The target is a CdiI immunity protein domain-containing protein.

Target sequence: MKIMGNFSALEHLIQIYFGQDYYEITGATTIAGVMAFYLQDNPPSQIETLISDIVEFTAAYTNTLDDELNTRWGDDFSPELWGTTPQGFLHDVQNLALQHQG

Starting antibody Fv, numbered sequentially along each chain: VH: QVELVQSGAEVKKPGESLKISCKGSGYTSTNYLIGWVRQAPGKGLEWMGIISLGIGYTRYSPSFQGQVTISADKSISTAYLQWSSLKASDTAMYYCATFSRNYAAYDYWGQGTLVTVSS VL: DIALTQPASVSGSPGQSITISCTGTSSNIGKRNFVSWYQQHPGKAPKLMIYDVSKRPSGVSNRFSGSKSGNTASLTISGLQAEDEADYYCSSLTSSSKPYVFGGGTKLTVL

Computed backbone of the complex, before any changes:
Amino acid sequence: MKIMGNFSALEHLIQIYFGQDYYEITGATTIAGVMAFYLQDNPPSQIETLISDIVEFTAAYTNTLDDELNTRWGDDFSPELWGTTPQGFLHDVQNLALQHQG
Amino acid sequence: QVELVQSGAEVKKPGESLKISCKGSGYTSTNYLIGWVRQAPGKGLEWMGIISLGIGYTRYSPSFQGQVTISADKSISTAYLQWSSLKASDTAMYYCATFSRNYAAYDYWGQGTLVTVSS
Amino acid sequence: DIALTQPASVSGSPGQSITISCTGTSSNIGKRNFVSWYQQHPGKAPKLMIYDVSKRPSGVSNRFSGSKSGNTASLTISGLQAEDEADYYCSSLTSSSKPYVFGGGTKLTVL
């Protein structure tokens, strides 16, 4: 039986790169712009863990994704402010990470 | 590898101005984040503020807002810490350090600049 | 101003384990995972020893470990050696008004 992860790579992305200080940290204002800094800063193994975290998080919370994102990280992060939904955000981040890994 | 080289020690009198520097090299990231940390003699570390060399945005600790100026010259990868009028209480070691987005911490540190302010 | 509280000093004998505590609030330690620990020898710049509560940068000995419980983070040094004698600072990445804070520091003496 697989033990569900603590989603530490996803937490790191959201709280450091997409948190309240995102502009100070990155200088970017779009999901793709912020992700460009994440993908440059972090080694391939961390990016693989992020992809795995998104897959596992989405599978674990298929019907409660908005509630779970808000419970965990809602103090620092709102997909609405980025012009997207919880599902849209995770989908875009995952695709950008997969494209980077090749 | 990243290296931060700070300007040399300074001996000043109260009321004088001062600008110290922190020059970086060996970059593996774009858009460097440089923080400044004070350590008064025999005391602990105090976070002063941070600058993004990429965009020039600066954030100060409330304790240092209005007391110092943090600035940068991106073209020579250099951050600065500046006083318009030094006080004896500004006597301290001043470190610059890179903020790693990956670690969410300060990973590379300069050697420090000792500033002594005495009459 | 939110402070991180550390004991002023701790001591241990060679070969023992010691633990240094760092107590904050739910907003900087309890609900967040961005606690770091720095080692500083006299006259030297600080060195990052632990990040993200419990992770070690490359080149840091596995004798150094970190953890947290509630609002208290801990640095544990096992197999204490003379060169571990130094000052140790915890730190936390916080939000908007004070993005970074250091604890008051702990002097470790190896007897």
């Amino acid at each position: 039986m697989k033990i569900m992860g603590n989603f530490s790579a996803l937490e790191h992305l959201i709280q450091i790169y997409f948190g309240q200080d995102y502009y100070e940290i990155t200088g970017a204002t779009t999901i793709a712009g912020v992700m460009a800094f994440y993908l440059q800063d972090n080694p391939p193994s961390q990016i693989e863990t992020l992809i795995s975290d998104i897959v596992e998080f989405t599978a674990a919370y298929t019907n409660t994704l908005d509630d779970e994102l808000n419970t965990r990280w809602g103090d620092d992060f709102s997909p609405e402010l980025w012009g997207t939904t919880p599902q849209g955000f995770l989908h875009d981040v995952q695709n950008l990470a997969l494209q980077h890994q090749g | 590898q990243v290296e931060l080289v700070q300007s040399g020690a300074e001996v000043k009198k109260p009321g004088e101005s001062l600008k110290i520097s922190c020059k970086g090299s060996g970059y593996t990231s774009t858009n460097y984040l440089i923080g400044w940390v004070r350590q008064a003699p025999g005391k602990g570390l105090e976070w002063m503020g941070i600058i993004s060399l990429g965009i020039g945005y600066t954030r100060y600790s409330p304790s240092f807002q209005g007391q110092v100026t943090i600035s940068a010259d991106k073209s020579i990868s250099t951050a600065y810490l500046q006083w318009s009028s030094l006080k004896a209480s500004d006597t301290a070691m001043y470190y610059c350090a890179t903020f790693s987005r990956n670690y969410a911490a300060y990973d590379y540190w300069g050697q420090g600049t000792l500033v002594t302010v005495s009459s | 101003d939110i402070a991180l509280t550390q004991p002023a000093s701790v001591s241990g004998s060679p070969g023992q384990s010691i633990t240094i505590s760092c107590t904050g609030t739910s907003s900087n330690i309890g609900k967040r995972n961005f606690v770091s620990w720095y080692q500083q020898h006299p006259g030297k710049a600080p060195k990052l020893m632990i990040y993200d509560v419990s992770k070690r940068p490359s080149g840091v000995s596995n004798r150094f470990s970190g953890s947290k419980s509630g609002n208290t983070a801990s640095l544990t040094i096992s197999g204490l050696q003379a060169e571990d004698e130094a000052d140790y600072y915890c730190s936390s990445l916080t939000s908007s008004s004070k993005p970074y804070v250091f604890g008051g520091g702990t002097k470790l003496t190896v007897l």

All structures and binding outcomes here are computed predictions rather than measurements.

## Round 1: Heavy-chain 102

Does heavy-chain N102D improve affinity over the starting design, our first reference?

Result: No, predicted affinity drops sharply. Heavy-chain Asn102 hydrogen-bonds through its backbone to target His12. Aspartate could keep that bond, so its negative charge may be the problem, but the variant cannot be placed reliably on the target.

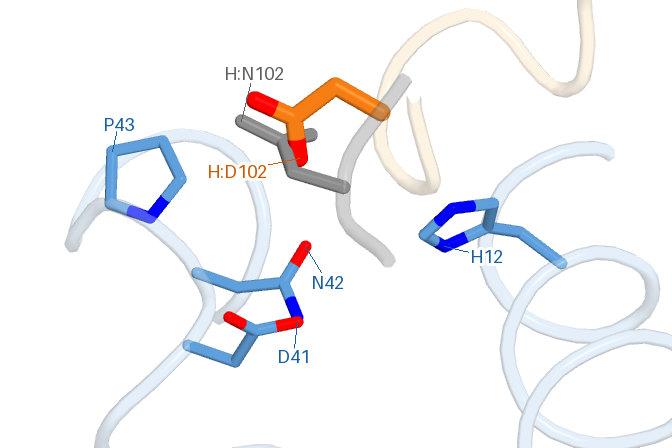
Heavy-chain N102D, with the old side chain gray, the new one orange, and target His12, Asp41, Asn42 and Pro43 blue. Here and below, any dashes link polar atoms that lie close in one sampled model; the description keeps to bonds found in a majority of the models.

## Round 2: Position 33 in both chains

Is heavy-chain L33T with light-chain N33D better than the reference, worse, or the same?

Result: Far worse, as modelled. The original leucine rests against target Ile25, and the asparagine hydrogen-bonds to target Glu11. No dependable structure emerges, but threonine offers less hydrophobic surface, and aspartate could repel the glutamate.

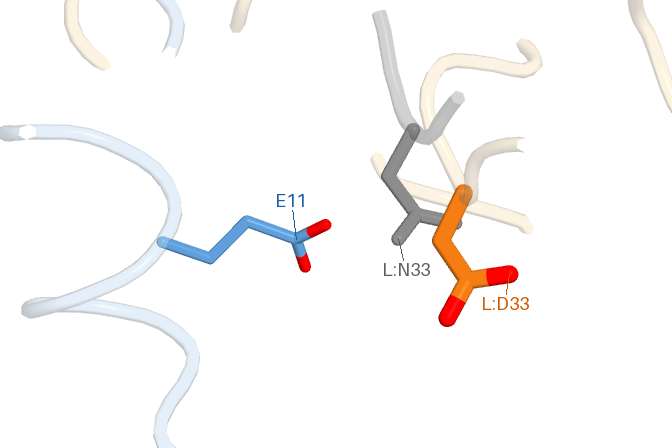
Light-chain N33D beside target Glu11.

## Round 3: Heavy-chain 57 and 102

Do heavy-chain Y57A and N102W raise binding?

Result: They don't; predicted binding is about flat, and the reference stays. Alanine still touches target Glu24 but lacks tyrosine's hydrogen bond to it. Tryptophan trades the backbone bond to target His12 for contact with Pro43 and Gln46. Heavy-chain Asn31 and Arg101 also lose hydrogen bonds to the target's backbone, so gains and losses may cancel.

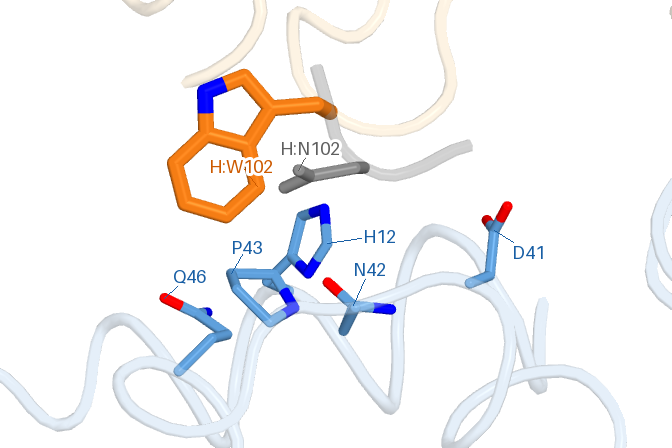
Heavy-chain N102W with target His12, Pro43 and Gln46.

## Round 4: Two arginines

Would heavy-chain R101I with light-chain R32Y be a gain or a loss?

Result: A large predicted loss. Heavy-chain Arg101 lies against target Tyr17 and Ile25 and forms a salt bridge with Asp41, while light-chain Arg32 pairs with target Asp76. Both charges disappear together and the new geometry is uncertain, so this round cannot separate the swaps.

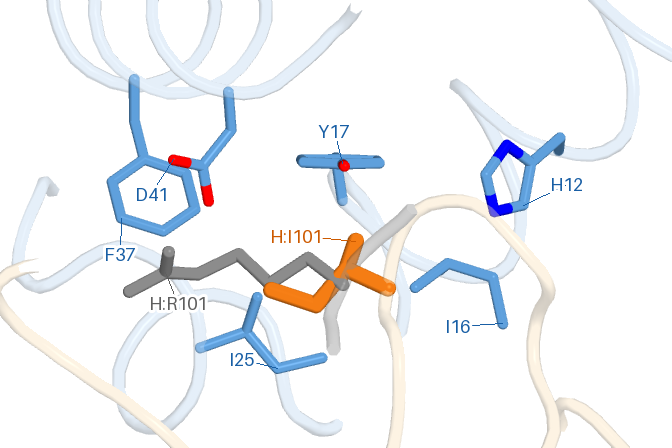
Heavy-chain R101I among target Tyr17, Ile25, Phe37 and Asp41.

## Round 5: Two phenylalanines

How does heavy-chain F99D with light-chain F34I compare with the reference?

Result: It is predicted to underperform badly. Heavy-chain Phe99 contacts target Ile25, and light-chain Phe34 covers target His12, Gln15 and Ile16. The variant has no trustworthy placement, but removing both rings and putting a charge near isoleucine plausibly spoils the packing.

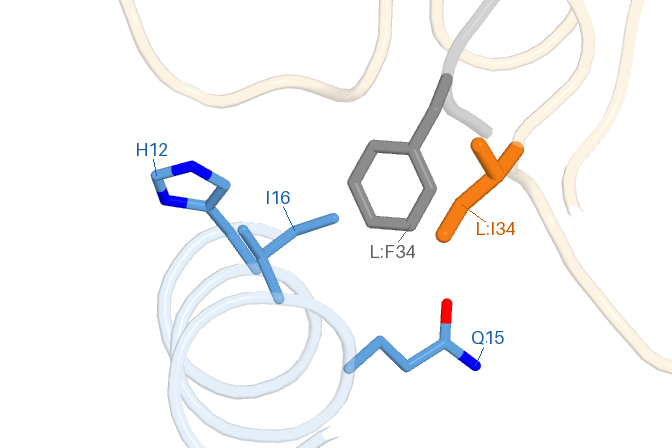
Light-chain F34I with target His12, Gln15 and Ile16.

## Round 6: The CDR3 loops

Does heavy-chain R101V with light-chain T94Y improve affinity?

Result: No, computed affinity falls. Valine is short and neutral, unable to reproduce arginine's salt bridge to target Asp41. Light-chain Thr94 has no consistent target contact to lose, and the modelled complex is too uncertain to show what tyrosine does there.

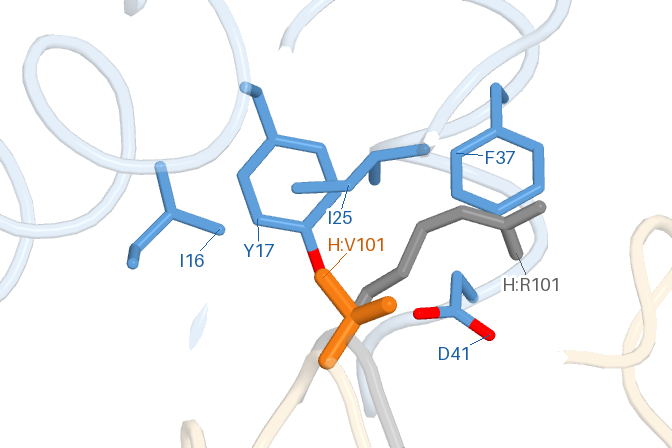
Heavy-chain R101V with target Tyr17, Ile25 and Asp41.

## Round 7: The CDR1 loops

Is heavy-chain N31Y with light-chain N33K better, worse, or the same?

Result: Much worse, by prediction. Heavy-chain Asn31 touches target Phe37 and hydrogen-bonds to the Thr26 backbone; light-chain Asn33 bonds to target Glu11. Lysine might seem a natural partner for glutamate, but both replacements need more room. Without a reliable structure, crowding remains a guess.

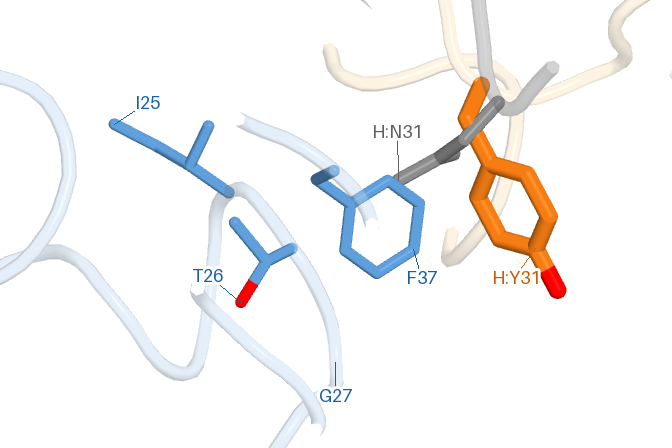
Heavy-chain N31Y near target Thr26 and Phe37.

## Round 8: Light-chain 32

Does light-chain R32Y alone raise binding?

Result: It does in the prediction, and this becomes the reference. Tyrosine replaces the salt bridge to target Asp76 with a hydrogen bond and settles against both Asp76 and Gln15. Light-chain Lys31 also gains contact with target Asp75. A ring with a polar tip seems to suit this spot, which points to heavy-chain R101I as the trouble in round 4.

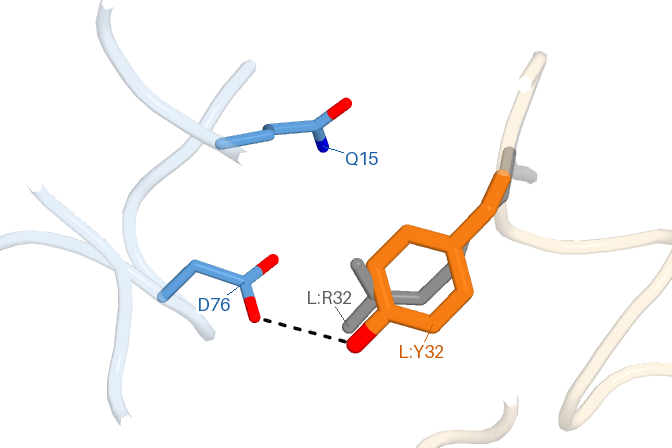
Light-chain R32Y with target Gln15 and Asp76.

## Round 9: Heavy-chain 57, light-chain 93

Would heavy-chain Y57V with light-chain L93R be a gain or a loss?

Result: A predicted gain, and both swaps join the reference. Light-chain Leu93 only grazes target Ile16, whereas arginine lies against it, hydrogen-bonds to the Gln15 backbone and forms a salt bridge with Asp21. Heavy-chain Arg59 loses its own bridge to that aspartate. The valine keeps contact with target Glu24 and adds Tyr23, so either swap could contribute.

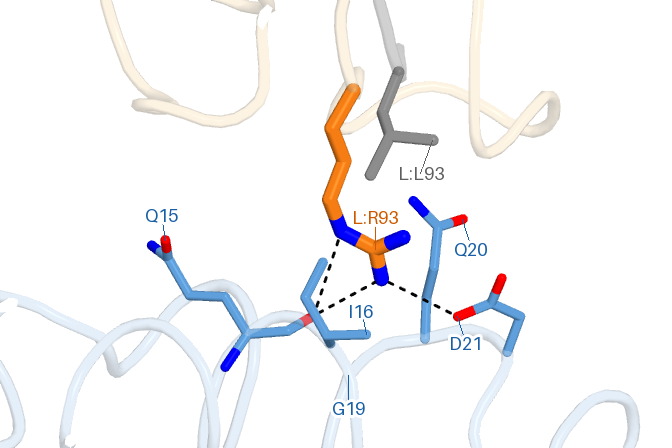
Light-chain L93R with target Gln15, Ile16 and Asp21.

## Round 10: Heavy-chain 53, light-chain 34

How does heavy-chain L53I with light-chain F34L fare?

Result: It is expected to underperform the reference. Heavy-chain position 53 makes no lasting target contact either way. Light-chain Leu34 keeps target Ile16 but loses His12 and Gln15, suggesting that leucine cannot cover this helix as a flat ring does.

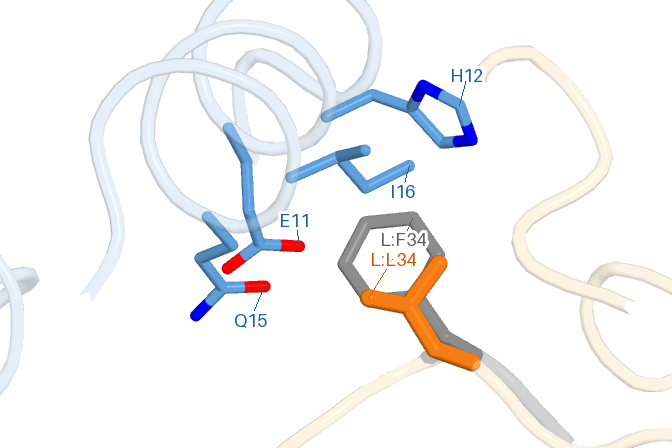
Light-chain F34L beside target His12, Gln15 and Ile16.

## Round 11: Neighbours in CDR-H3

Do heavy-chain R101I and N102D together improve affinity?

Result: No, modelled affinity falls steeply. Isoleucine retains contact with target Tyr17, Ile25 and Phe37, but loses the Asp41 salt bridge and the hydrogen bond to Ile25's backbone. The new aspartate sits near target Asp41, probably turning attraction into repulsion. That clash of charges would also fit round 1.

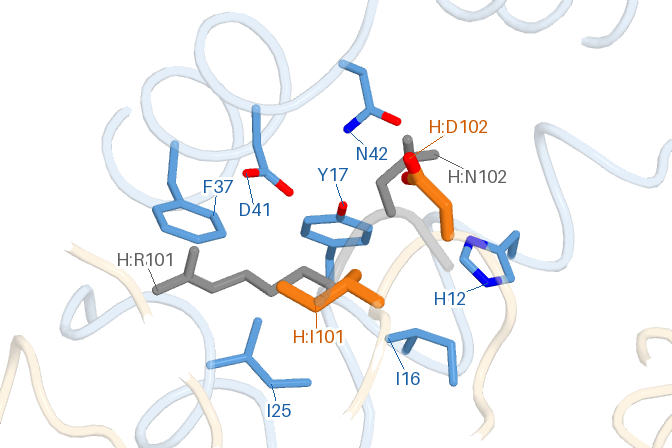
Heavy-chain R101I and N102D with target His12, Tyr17, Ile25 and Asp41.

## Round 12: Heavy-chain 58, light-chain 34

Is heavy-chain T58K with light-chain F34L better, worse, or the same?

Result: Worse, as computed. Lysine, like threonine, only brushes target Glu24 and forms no salt bridge. Leucine again gives up target His12 and Gln15, and heavy-chain Arg101 loses its backbone bond to His12. The swap shared with round 10 is the likelier cause.

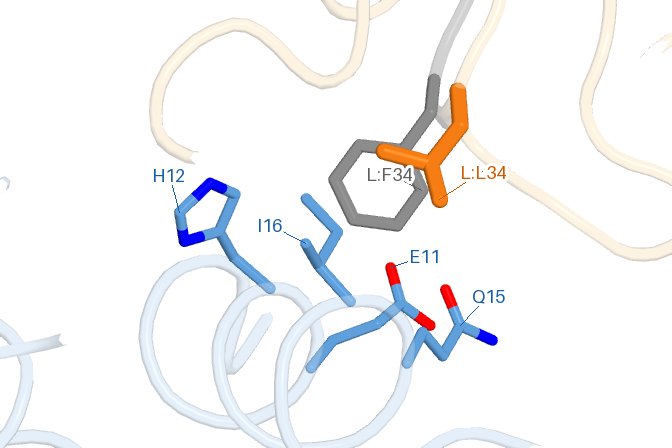
Light-chain F34L with target Glu11, His12, Gln15 and Ile16.

## Round 13: Heavy-chain 55, light-chain 96

Does heavy-chain I55V with light-chain S96G raise binding?

Result: It does; predicted binding improves, and both swaps enter the reference. Valine sits against target Gly27, where isoleucine only skims Tyr23, Thr26 and Gly27. Glycine loses serine's backbone bond to target Gln20. Elsewhere, light-chain Lys31 gains contact with target Asp75, while heavy-chain Arg59 loses its salt bridge to target Glu24. These mixed changes do not clearly explain the improvement.

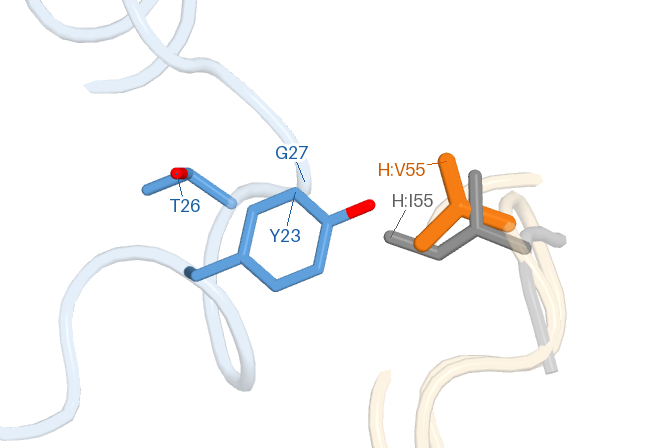
Heavy-chain I55V near target Tyr23, Thr26 and Gly27.

## Round 14: Heavy-chain 101, light-chain 33

Would heavy-chain R101I with light-chain N33Y be a gain or a loss?

Result: A large computed loss. Isoleucine again keeps the hydrophobic contacts while losing the bonds to target Asp41 and the Ile25 backbone. Tyrosine scarcely meets target Glu11, to which asparagine hydrogen-bonds. Both swaps remove polar interactions, and both may hurt.

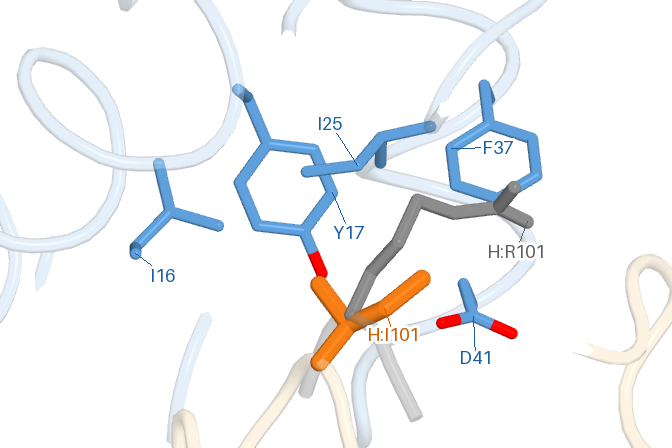
Heavy-chain R101I with target Tyr17, Ile25, Phe37 and Asp41.

## Round 15: Heavy-chain 101

How does heavy-chain R101W alone compare with the reference?

Result: It is predicted to fall far short. Tryptophan contacts target Tyr17, Ile25 and Phe37, but makes neither the Asp41 salt bridge nor the bond to Ile25's backbone. With this position isolated, bulk appears to be no substitute for arginine's charged, hydrogen-bonding tip.

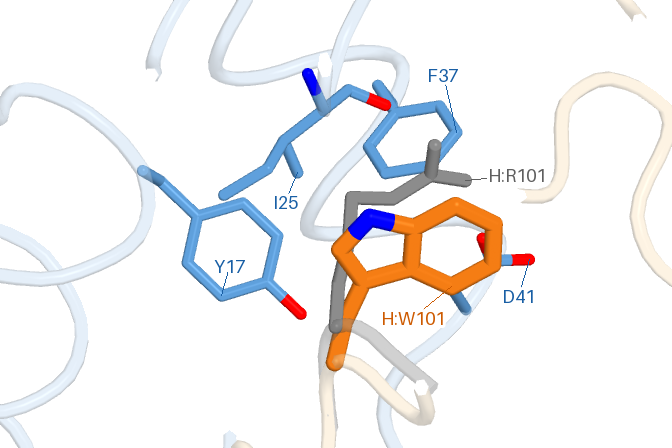
Heavy-chain R101W among target Tyr17, Ile25, Phe37 and Asp41.

## Round 16: Light-chain 34

Does light-chain F34S improve affinity?

Result: No, predicted affinity drops. Phenylalanine spans target Glu11, His12, Gln15 and Ile16, whereas small, polar serine hardly reaches Ile16. This single swap supports the idea that the helix needs broad cover.

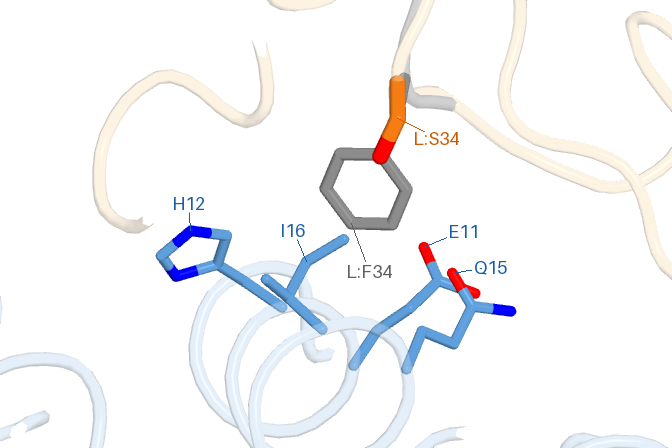
Light-chain F34S beside target Glu11, His12, Gln15 and Ile16.

## Round 17: Heavy-chain 33 and 101

Is heavy-chain L33I with heavy-chain R101Y better, worse, or the same?

Result: Far worse, as modelled. Isoleucine loses leucine's contact with target Ile25 and merely grazes Glu24. Tyrosine lies against target Ile16, Tyr17 and Ile25 but gives up Phe37 and Asp41. The missing salt bridge is again a suspect, though the other swap may add to the cost.

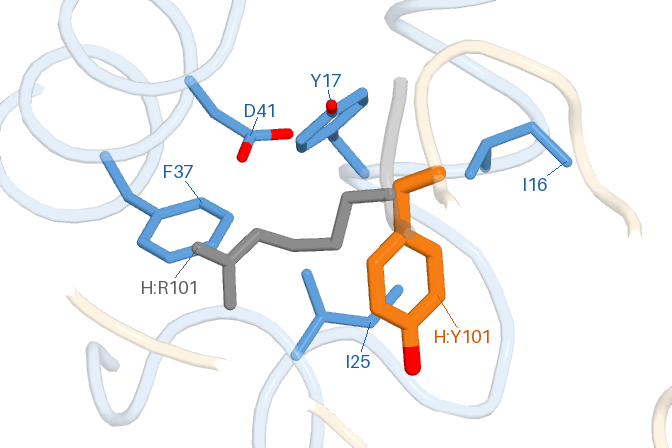
Heavy-chain R101Y with target Ile16, Tyr17, Ile25, Phe37 and Asp41.

## What this target wants

The best design comes from round 13 and is predicted to bind far better than the start. It carries heavy-chain I55V and Y57V with light-chain R32Y, L93R and S96G.

Final sequence: VH: QVELVQSGAEVKKPGESLKISCKGSGYTSTNYLIGWVRQAPGKGLEWMGIISLGVGVTRYSPSFQGQVTISADKSISTAYLQWSSLKASDTAMYYCATFSRNYAAYDYWGQGTLVTVSS VL: DIALTQPASVSGSPGQSITISCTGTSSNIGKYNFVSWYQQHPGKAPKLMIYDVSKRPSGVSNRFSGSKSGNTASLTISGLQAEDEADYYCSSRTSGSKPYVFGGGTKLTVL

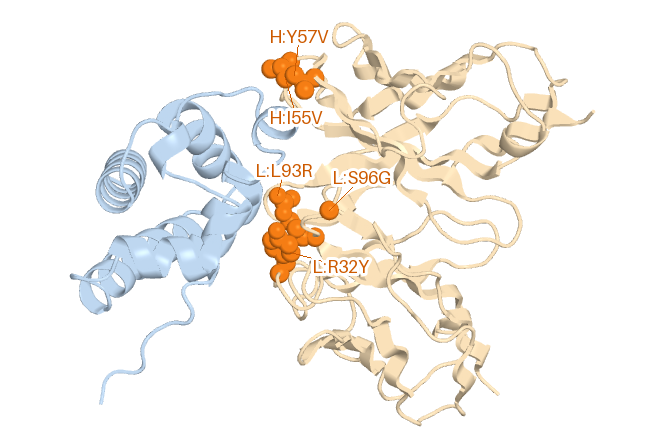
The final complex, with the target pale blue, the binder pale orange and side chains that differ from the start as orange spheres.

The predictions favor side chains that combine packing with a well-placed polar group. Heavy-chain Arg101 is the clearest case, lying against target Tyr17, Ile25 and Phe37 while pairing with Asp41. Light-chain Tyr32 similarly combines packing and a hydrogen bond at target Asp76. At light-chain 34, the preference is for phenylalanine's broad ring across the target helix from Glu11 to Ile16.

Less certainly, because these positions change only in pairs, the predictions favor light-chain Arg93 at target Asp21, light-chain Asn33 at target Glu11, and hydrophobic heavy-chain Leu33 and Phe99. Compact valines at heavy-chain 55 and 57 and glycine at light-chain 96 have the same qualified support.

They argue against neutral replacements for heavy-chain Arg101, smaller side chains at light-chain 34, and negative charge beside the target's acidic residues, especially at heavy-chain 102.